The target, a PIN domain-containing protein from Sphingomonas: MSVVMDASAVLAILFGERGADVAAASARGARLSAVNLTEILEKIARRTGTCDAVLPTLAELKIDIVPFDQHQARLAADLKPQVGKNDSFADRACLSLALSCALPVVSADRAWVDLDIGVDIRMIR

The starting binder, a nanobody: QVQLVESGGGSVQAGGSLRLSCAASGVLSGVSLMGWFRQAPGKQREFVAAIFLRLGIKYYADSVKGRFTITRDNAKNTMYLQMDSLKPEDTAVYYCNALRRPDADDEEDYWGQGTQVTVSS

Folding the sequences together gives this model.
């Protein structure tokens, strides 16, 4: 069964962070919100001055990029009260994709451990 | 706690080749990205090439694609930059960089001393 990955899980794979092997095991057929793709592109560009290899790399990992649509927008707005003021829009975009697809989220972000929003959240570390 | 020592710089005529080396030592666990930056006089330091050590994925600046090749010898903890078809615009001090990132909250950048590359017309 496929999963949704957030930016932290994908970055862990790219940088070889602790938990990278766990994240990589879920990558084939995983979905990534285009909003979270923005975060990854910005992070890599800041480190290396270019993000040109990110999309080819995600394609080789068989990670599917999913556009942010109207249904997800409503889900993300509805999540605002439940996930608190510390969550970014990008976080809610990821969770809204997971809700819309009824898929678990794979993440490295420990702030998500205690969320009770109807999404199975799996930590890589 | 990562030490980087560059070598291989020098002077060549346009069209020539050089190979830069960066030997890494110290606490190497968690080093995730190694690369090269360069700085010409009066200009900002700019990205040249990098290699992500886990997946072996290589990134290059547009200005060097097809002419420069980054490689790594894991056994020697040494990264190389093969520079072919050199142009006067490639004249700069070249710096080796390593990013140690065992997780997202532990980022450490390490830099070498720099090695001069001069390409004459």
């Amino acid at each position: 069964m496929s999963v949704v990955m957030d930016a932290s899980a994908v970055l862990a794979i790219l940088f070889g962070e602790r938990g990278a092997d766990v994240a990589a095991a879920s990558a084939r057929g995983a979905r990534l919100s285009a909003v979270n793709l923005t975060e990854i592109l910005e992070k890599i560009a800041r480190r290396t001055g270019t993000c040109d290899a990110v999309l080819p790399t995600l394609a080789e990992l068989k990670i599917d990029i999913v556009p942010f649509d109207q249904h997800q927008a409503r889900l993300a707005a509805d999540l605002k009260p439940q996930v608190g003021k510390n969550d970014s829009f990008a976080d809610r975009a990821c969770l809204s994709l997971a809700l819309s697809c009824a898929l678990p989220v794979v993440s490295a972000d420990r702030a998500w451990v205690d969320l009770d929003i109807g999404v199975d959240i799996r930590m890589i570390r | 706690q990562v030490q980087l020592v560059e070598s291989g710089g020098g002077s060549v005529q346009a069209g020539g080749s050089l190979r830069l080396s960066c030997a890494a030592s110290g606490v190497l666990s968690g080093v995730s990205l190694m690369g090269w930056f360069r700085q010409a006089p009066g200009k900002q330091r700019e990205f040249v090439a990098a290699i992500f050590l886990r997946l072996g994925i290589k990134y290059y600046a547009d200005s060097v694609k097809g002419r420069f090749t980054i490689t790594r010898d894991n056994a020697k903890n040494t990264m190389y930059l093969q520079m072919d078809s050199l142009k006067p615009e490639d004249t700069a001090v070249y710096y080796c960089n390593a990013l140690r990132r065992p997780d997202a909250d532990d980022e450490e950048d390490y830099w070498g001393q720099g090695t001069q590359v001069t390409v004459s017309s």

The site is largely helical. Target F15 and I44 offer nonpolar surface to the binder, whose CDR2 also reaches target A20, D21 and T57. CDR3 meets the charged target residues E17, R18, K43 and R47, and the framework touches target T48, T50 and D52. Numbering runs sequentially along each chain, without an antibody scheme.

All structures and outcomes here are computed, and none is measured. Each variant is built on and compared with the reference, the best design so far, initially the starting nanobody.

## Variant 1: L33I+L99G

Binder L33 rests against target R47, and binder L99 against target F15 and R47. What follows from L33I+L99G?

Computed binding goes down sharply, and no reliable complex emerges. Glycine probably removes useful packing, though isoleucine may share the blame.

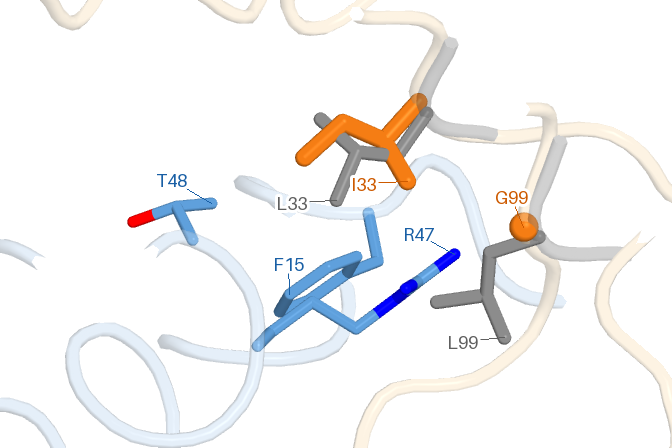
L33I+L99G near target F15, R47 and T48, with old side chains gray, new ones orange and target residues blue. Here and below, any dashes link polar atoms that lie close in one sampled model; only those that persist from model to model count as bonds in the text.

## Variant 2: S32L+P102A

Binder S32 lies against target F15, while binder P102 shares a backbone hydrogen bond with target R18. How does S32L+P102A fare?

The calculation strongly disfavors it and cannot place the binder with confidence. Leucine may crowd target F15, or alanine may loosen CDR3.

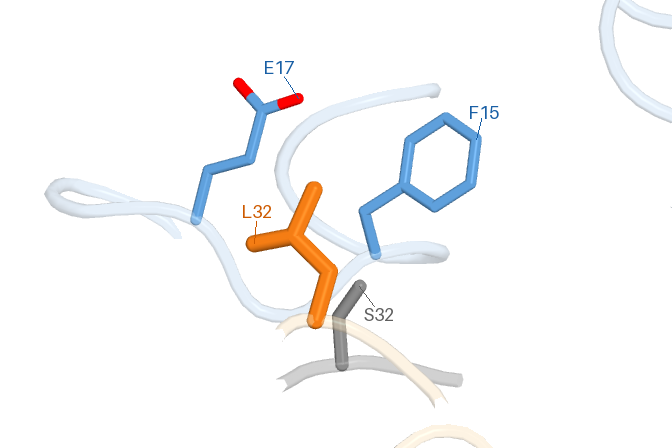
S32L beside target F15 and E17.

## Variant 3: R101Y+P102K

Binder R101 touches target F15 and forms a salt bridge with target E17, but sits near the target's positive K43. What does R101Y+P102K do, also replacing the proline bonded to target R18?

It is predicted to bind far worse. The pose is too uncertain to read, but tyrosine cannot supply arginine's charge, which may matter.

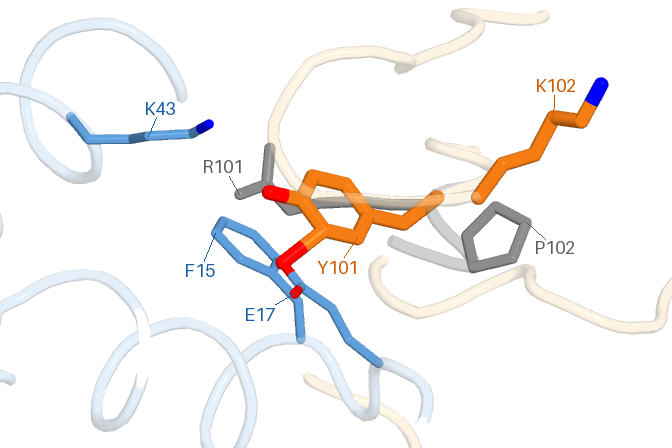
R101Y+P102K with target F15, E17 and K43.

## Variant 4: I57W+A104W

Binder I57 contacts target T57, and binder A104 grazes target E17 and R125. What comes of enlarging both through I57W+A104W?

A much weaker binder is expected, with no dependable pose. Perhaps at least one position lacks room for tryptophan.

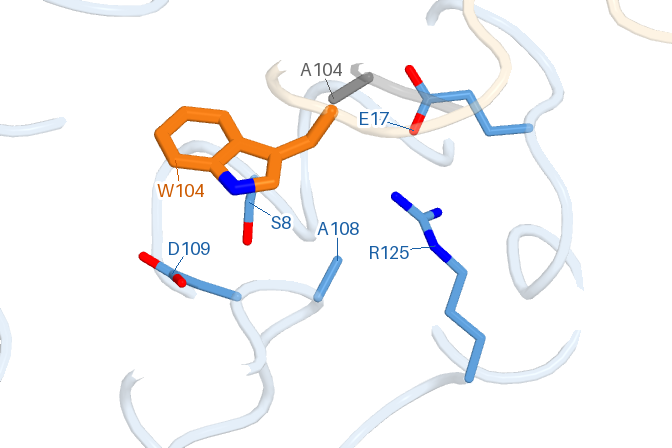
A104W among target S8, E17, A108, D109 and R125.

## Variant 5: S32G+R54Y

Binder S32 touches target F15. Binder R54 lies over target G16 and A20 and forms a salt bridge with target D21. Which way does S32G+R54Y move the prediction?

Computed binding goes up greatly, and this becomes the reference. Binder Y54 keeps the packing, hydrogen bonds to target D21 and reaches target I13, as binder L55 now does too. Binder G32 only brushes target F15. The ring's wider coverage is the likely gain, although the two changes are not separated here.

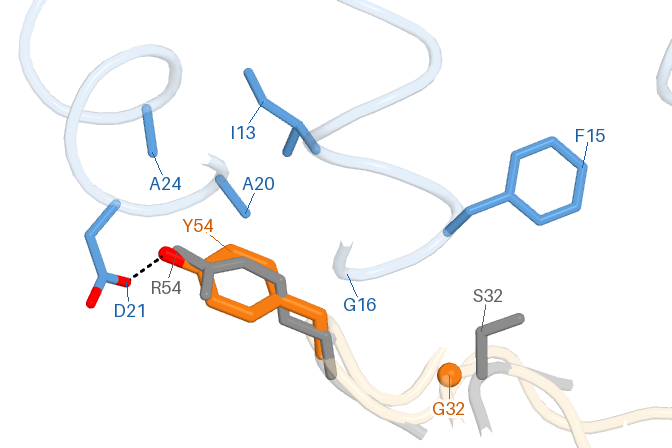
S32G+R54Y with target I13, F15, G16, A20, D21 and A24.

## Variant 6: R101G+P102L

Binder R101 engages target F15 and E17, and binder P102 bonds to the backbone of target R18. What happens with R101G+P102L?

The variant is strongly disfavored by the calculation. Binder L102 keeps the backbone bond, but G101 hardly reaches target E17. A new salt bridge from binder D103 to target R125 apparently cannot make up for the lost arginine contacts.

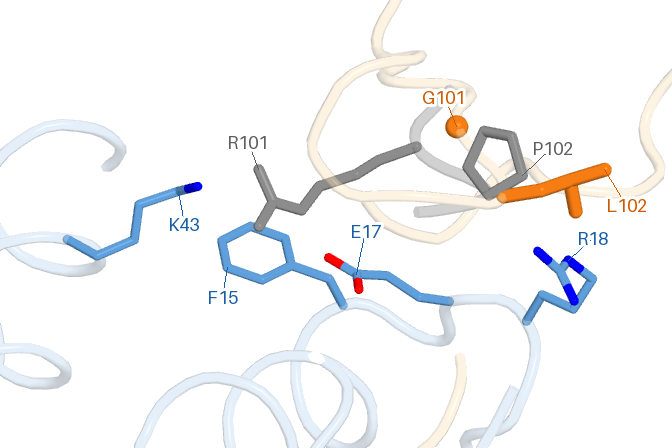
R101G+P102L near target F15, E17, R18 and K43.

## Variant 7: Y59W+R101N

Binder Y59 nestles against target I44, T50, C51 and A53, while binder R101 pairs with target E17 beside F15. How does Y59W+R101N compare?

It is predicted to bind much worse, and the pose moves. Binder W59 retains only target A53, and binder N101 trades the salt bridge for a hydrogen bond. Either loss could be responsible.

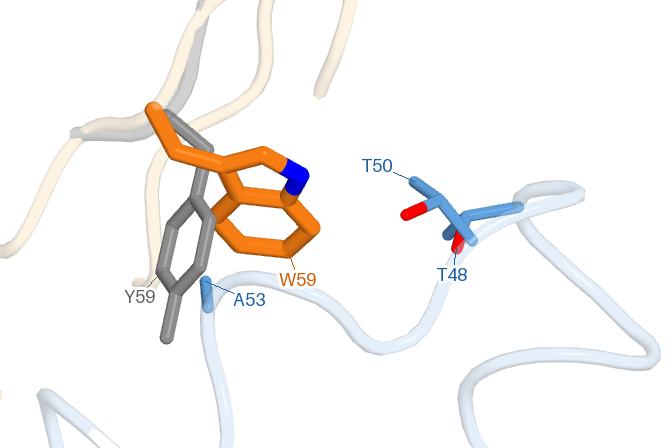
Y59W with target T48, T50 and A53, the old binder overlaid on the new pose.

## Variant 8: L33Q+Y59V

Binder L33 touches target R47, and binder Y59 spans the patch around target I44 and A53. What should we expect of L33Q+Y59V?

Computed binding falls steeply. In a shifted pose, binder Q33 meets target T48 and binder V59 reaches only target A53. CDR3 loses its salt bridge to target E17 and its bond to target R18, suggesting that local changes can unsettle another loop.

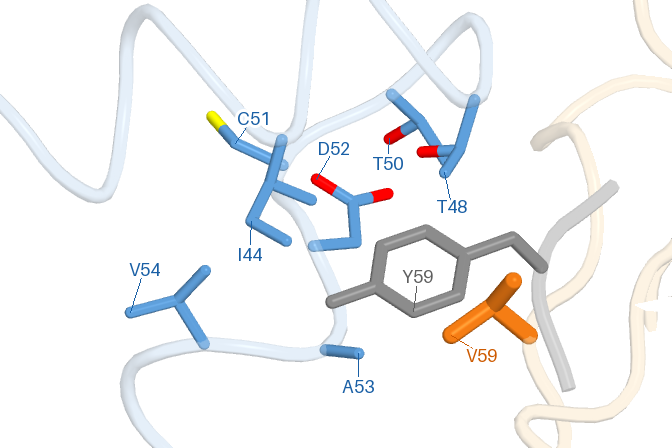
Y59V amid target I44, T48 and T50 through V54.

## Variant 9: G32S+L33M

Binder G32 skims target F15, and binder L33 leans on target R47. Where does G32S+L33M, which restores the original serine, lead?

The calculation favors it, making it the new reference. Binder S32 packs against target F15 and hydrogen bonds to its backbone, while binder M33 stays on target R47. The added bond plausibly helps, as may methionine's flexibility.

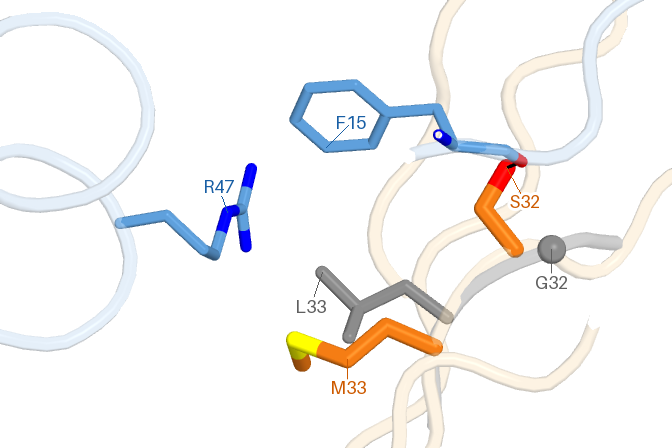
G32S+L33M beside target F15 and R47.

## Variant 10: Y59K+R101I

Binder Y59 now covers target I44, T48, T50, C51 and A53, and binder R101 still meets target F15 and E17. What is the effect of Y59K+R101I?

A far weaker binder is expected. The pose changes, with binder K59 touching only target T48. Binder I101 contacts target E17 and bonds to the backbone of target R18, but forms no salt bridge. Losing the ring and losing the ion pair may both contribute.

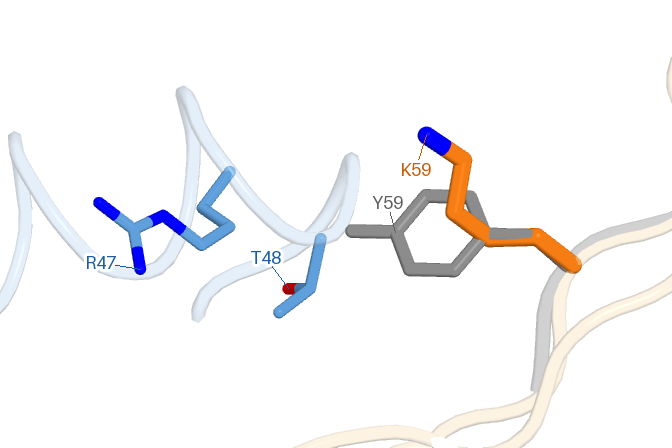
Y59K near target R47 and T48, with the old binder superimposed on the new pose.

## Variant 11: R101K+E107L

Binder R101 lies on target F15 and pairs with target E17, while binder E107 only grazes target K43 and R47. Does R101K+E107L move the prediction?

Yes, computed binding drops a long way. Binder K101 keeps the salt bridge but leaves target F15, binder L107 finds no lasting partner, and the bond to target R18 disappears. Charge alone may be insufficient at position 101, though E107L clouds that inference.

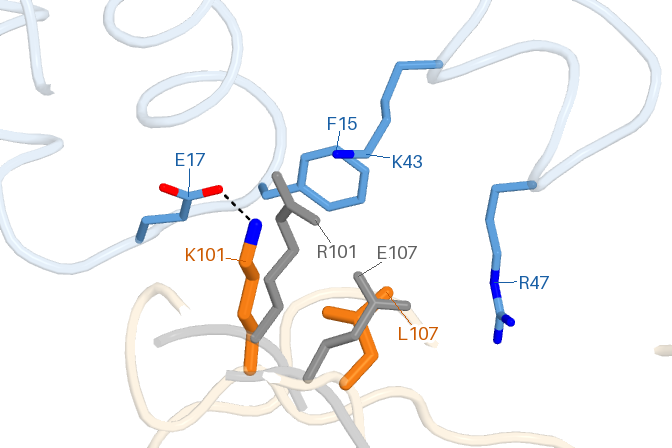
R101K+E107L with target F15, E17, K43 and R47.

## Variant 12: Y54T+P102D

Binder Y54 covers target I13, G16 and A20 and bonds to target D21. Binder P102 bonds to the backbone of target R18. How is Y54T+P102D judged?

It is heavily disfavored by the calculation. Binder D102 keeps the backbone bond and adds a salt bridge with target R18, but binder T54 touches only target G16. Lost packing, and perhaps lost proline stiffness, seems to outweigh the new pairing.

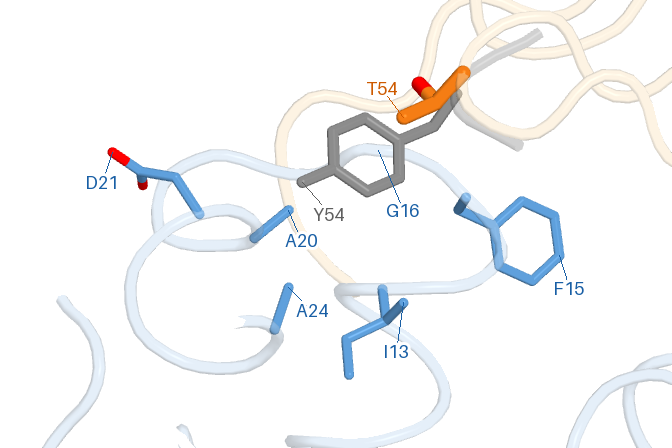
Y54T among target I13, F15, G16, A20, D21 and A24.

## Variant 13: Y54V+I57T

Binder Y54 stretches from target I13 to D21, and binder I57 rests on target T57. What about Y54V+I57T?

It is predicted to bind worse. Binder V54 keeps only target G16, and the binder's new threonine scarcely meets target A53 and T57. As with Y54T, binder L55 loses target I13, so the ring may also help seat its neighbor.

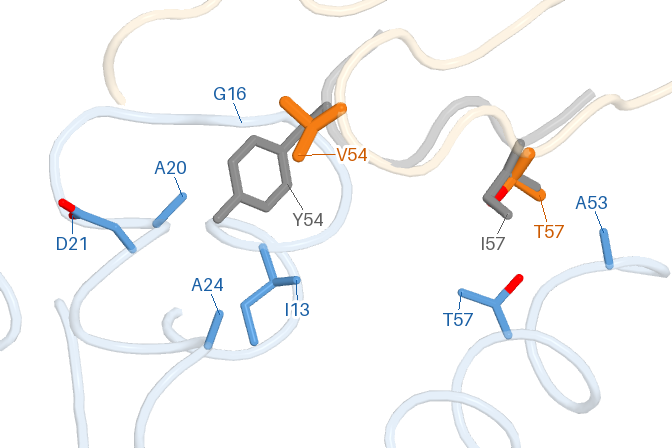
Y54V+I57T with target I13, G16, A20, D21, A53 and T57.

## Variant 14: I57V+A104Q

Binder I57 sits against target T57, and binder A104 lightly brushes target E17 and R125. What does I57V+A104Q bring?

Computed binding goes up, and both changes enter the reference. Binder V57 stays on target T57, binder Y59 gains target V54, and binder Q104 makes only glancing contacts. The smaller valine may let the nearby tyrosine settle, but the contacts do not clearly explain the gain.

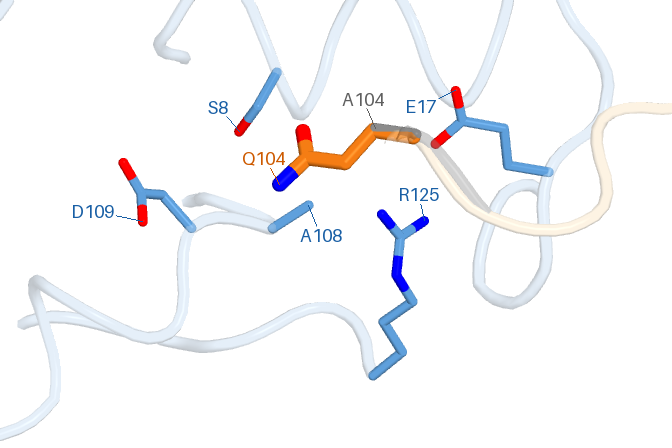
A104Q among target S8, E17, A108, D109 and R125.

## Variant 15: S32P+R101S

Binder S32 hydrogen bonds to the backbone of target F15, and binder R101 contacts target F15 and E17. How does S32P+R101S turn out?

It is expected to be a much weaker binder. Binder P32 touches target F15 without the hydrogen bond, binder S101 has no stable contact, and the backbone bond to target R18 goes. The modelled grip on this stretch probably suffers from these losses together.

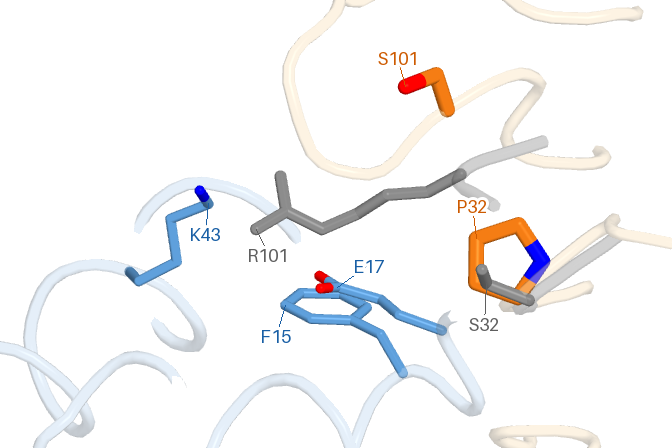
S32P+R101S near target F15, E17 and K43.

## Variant 16: L55Q+Y59N

Binder L55 contacts target I13 and L61, and binder Y59 contacts target I44, T50, C51, A53 and V54. What results from the two amides of L55Q+Y59N?

The calculation disfavors them by a wide margin. Binder Q55 keeps only target I13. Binder N59 hydrogen bonds to target T48 and the T50 backbone, but packs only against target A53. Polar bonds appear to be a poor substitute for broad packing here.

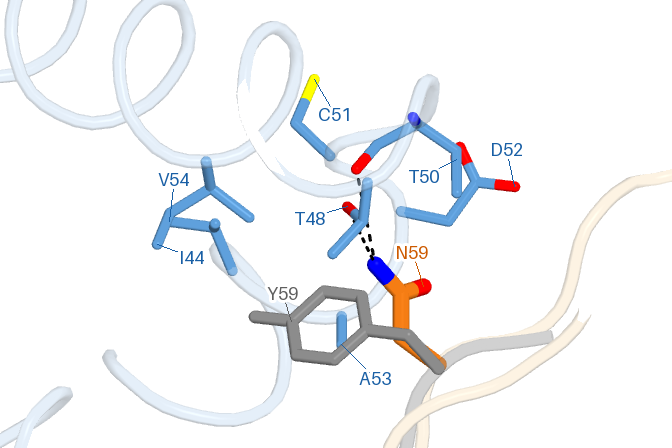
Y59N amid target I44, T48 and T50 through V54.

## Variant 17: P102S+D109V

Binder P102 bonds to the backbone of target R18, and binder D109 forms a salt bridge with target R47. Where does P102S+D109V land?

It is predicted to bind far worse. Neither new residue holds a steady contact, and binder R101 slips off target F15. Binder E107 now pairs with target R47, apparently without making up the losses.

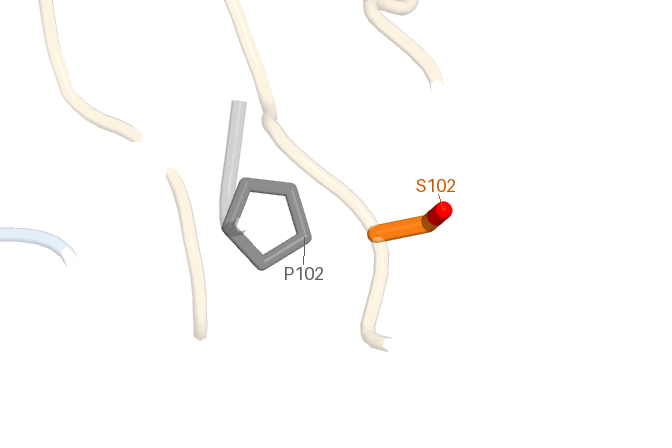
P102S, with the old binder overlaid on the new pose and no target residue near enough to draw.

## What the target wants

The best design overall is variant 14: QVQLVESGGGSVQAGGSLRLSCAASGVLSGVSMMGWFRQAPGKQREFVAAIFLYLGVKYYADSVKGRFTITRDNAKNTMYLQMDSLKPEDTAVYYCNALRRPDQDDEEDYWGQGTQVTVSS

It carries L33M+R54Y+I57V+A104Q, has a confidently modelled interface and is predicted to bind far better than the start.

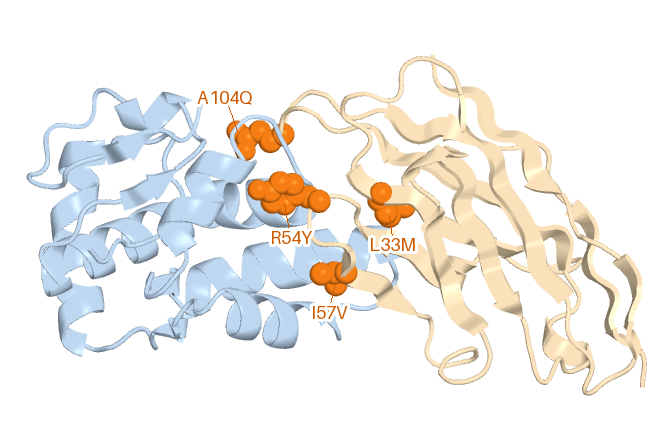
The final complex, with the target pale blue, the binder pale orange and side chains that differ from the start as orange spheres.

Because the changes come in pairs, preferences at single positions remain inferences. In CDR2, the predictions favor tyrosine at binder 54, covering target I13, G16 and A20 while bonding to D21, and tyrosine at binder 59, spread across the patch around target I44 and A53. Binder F52, L55 and a compact V57 add nonpolar packing.

Around target F15, they favor a small hydrogen-bonding serine at binder 32, leucine at 99 and arginine at 101, which also pairs with target E17. Binder P102 holds the backbone of target R18, while target R47 takes packing from binder M33 and L99 and an opposite charge from binder D109.

The predictions argue against shrinking binder Y54, replacing binder Y59, R101 or P102, or placing tryptophan at both binder 57 and 104. On this surface, they tend to favor polar bonds that come with the existing packing intact.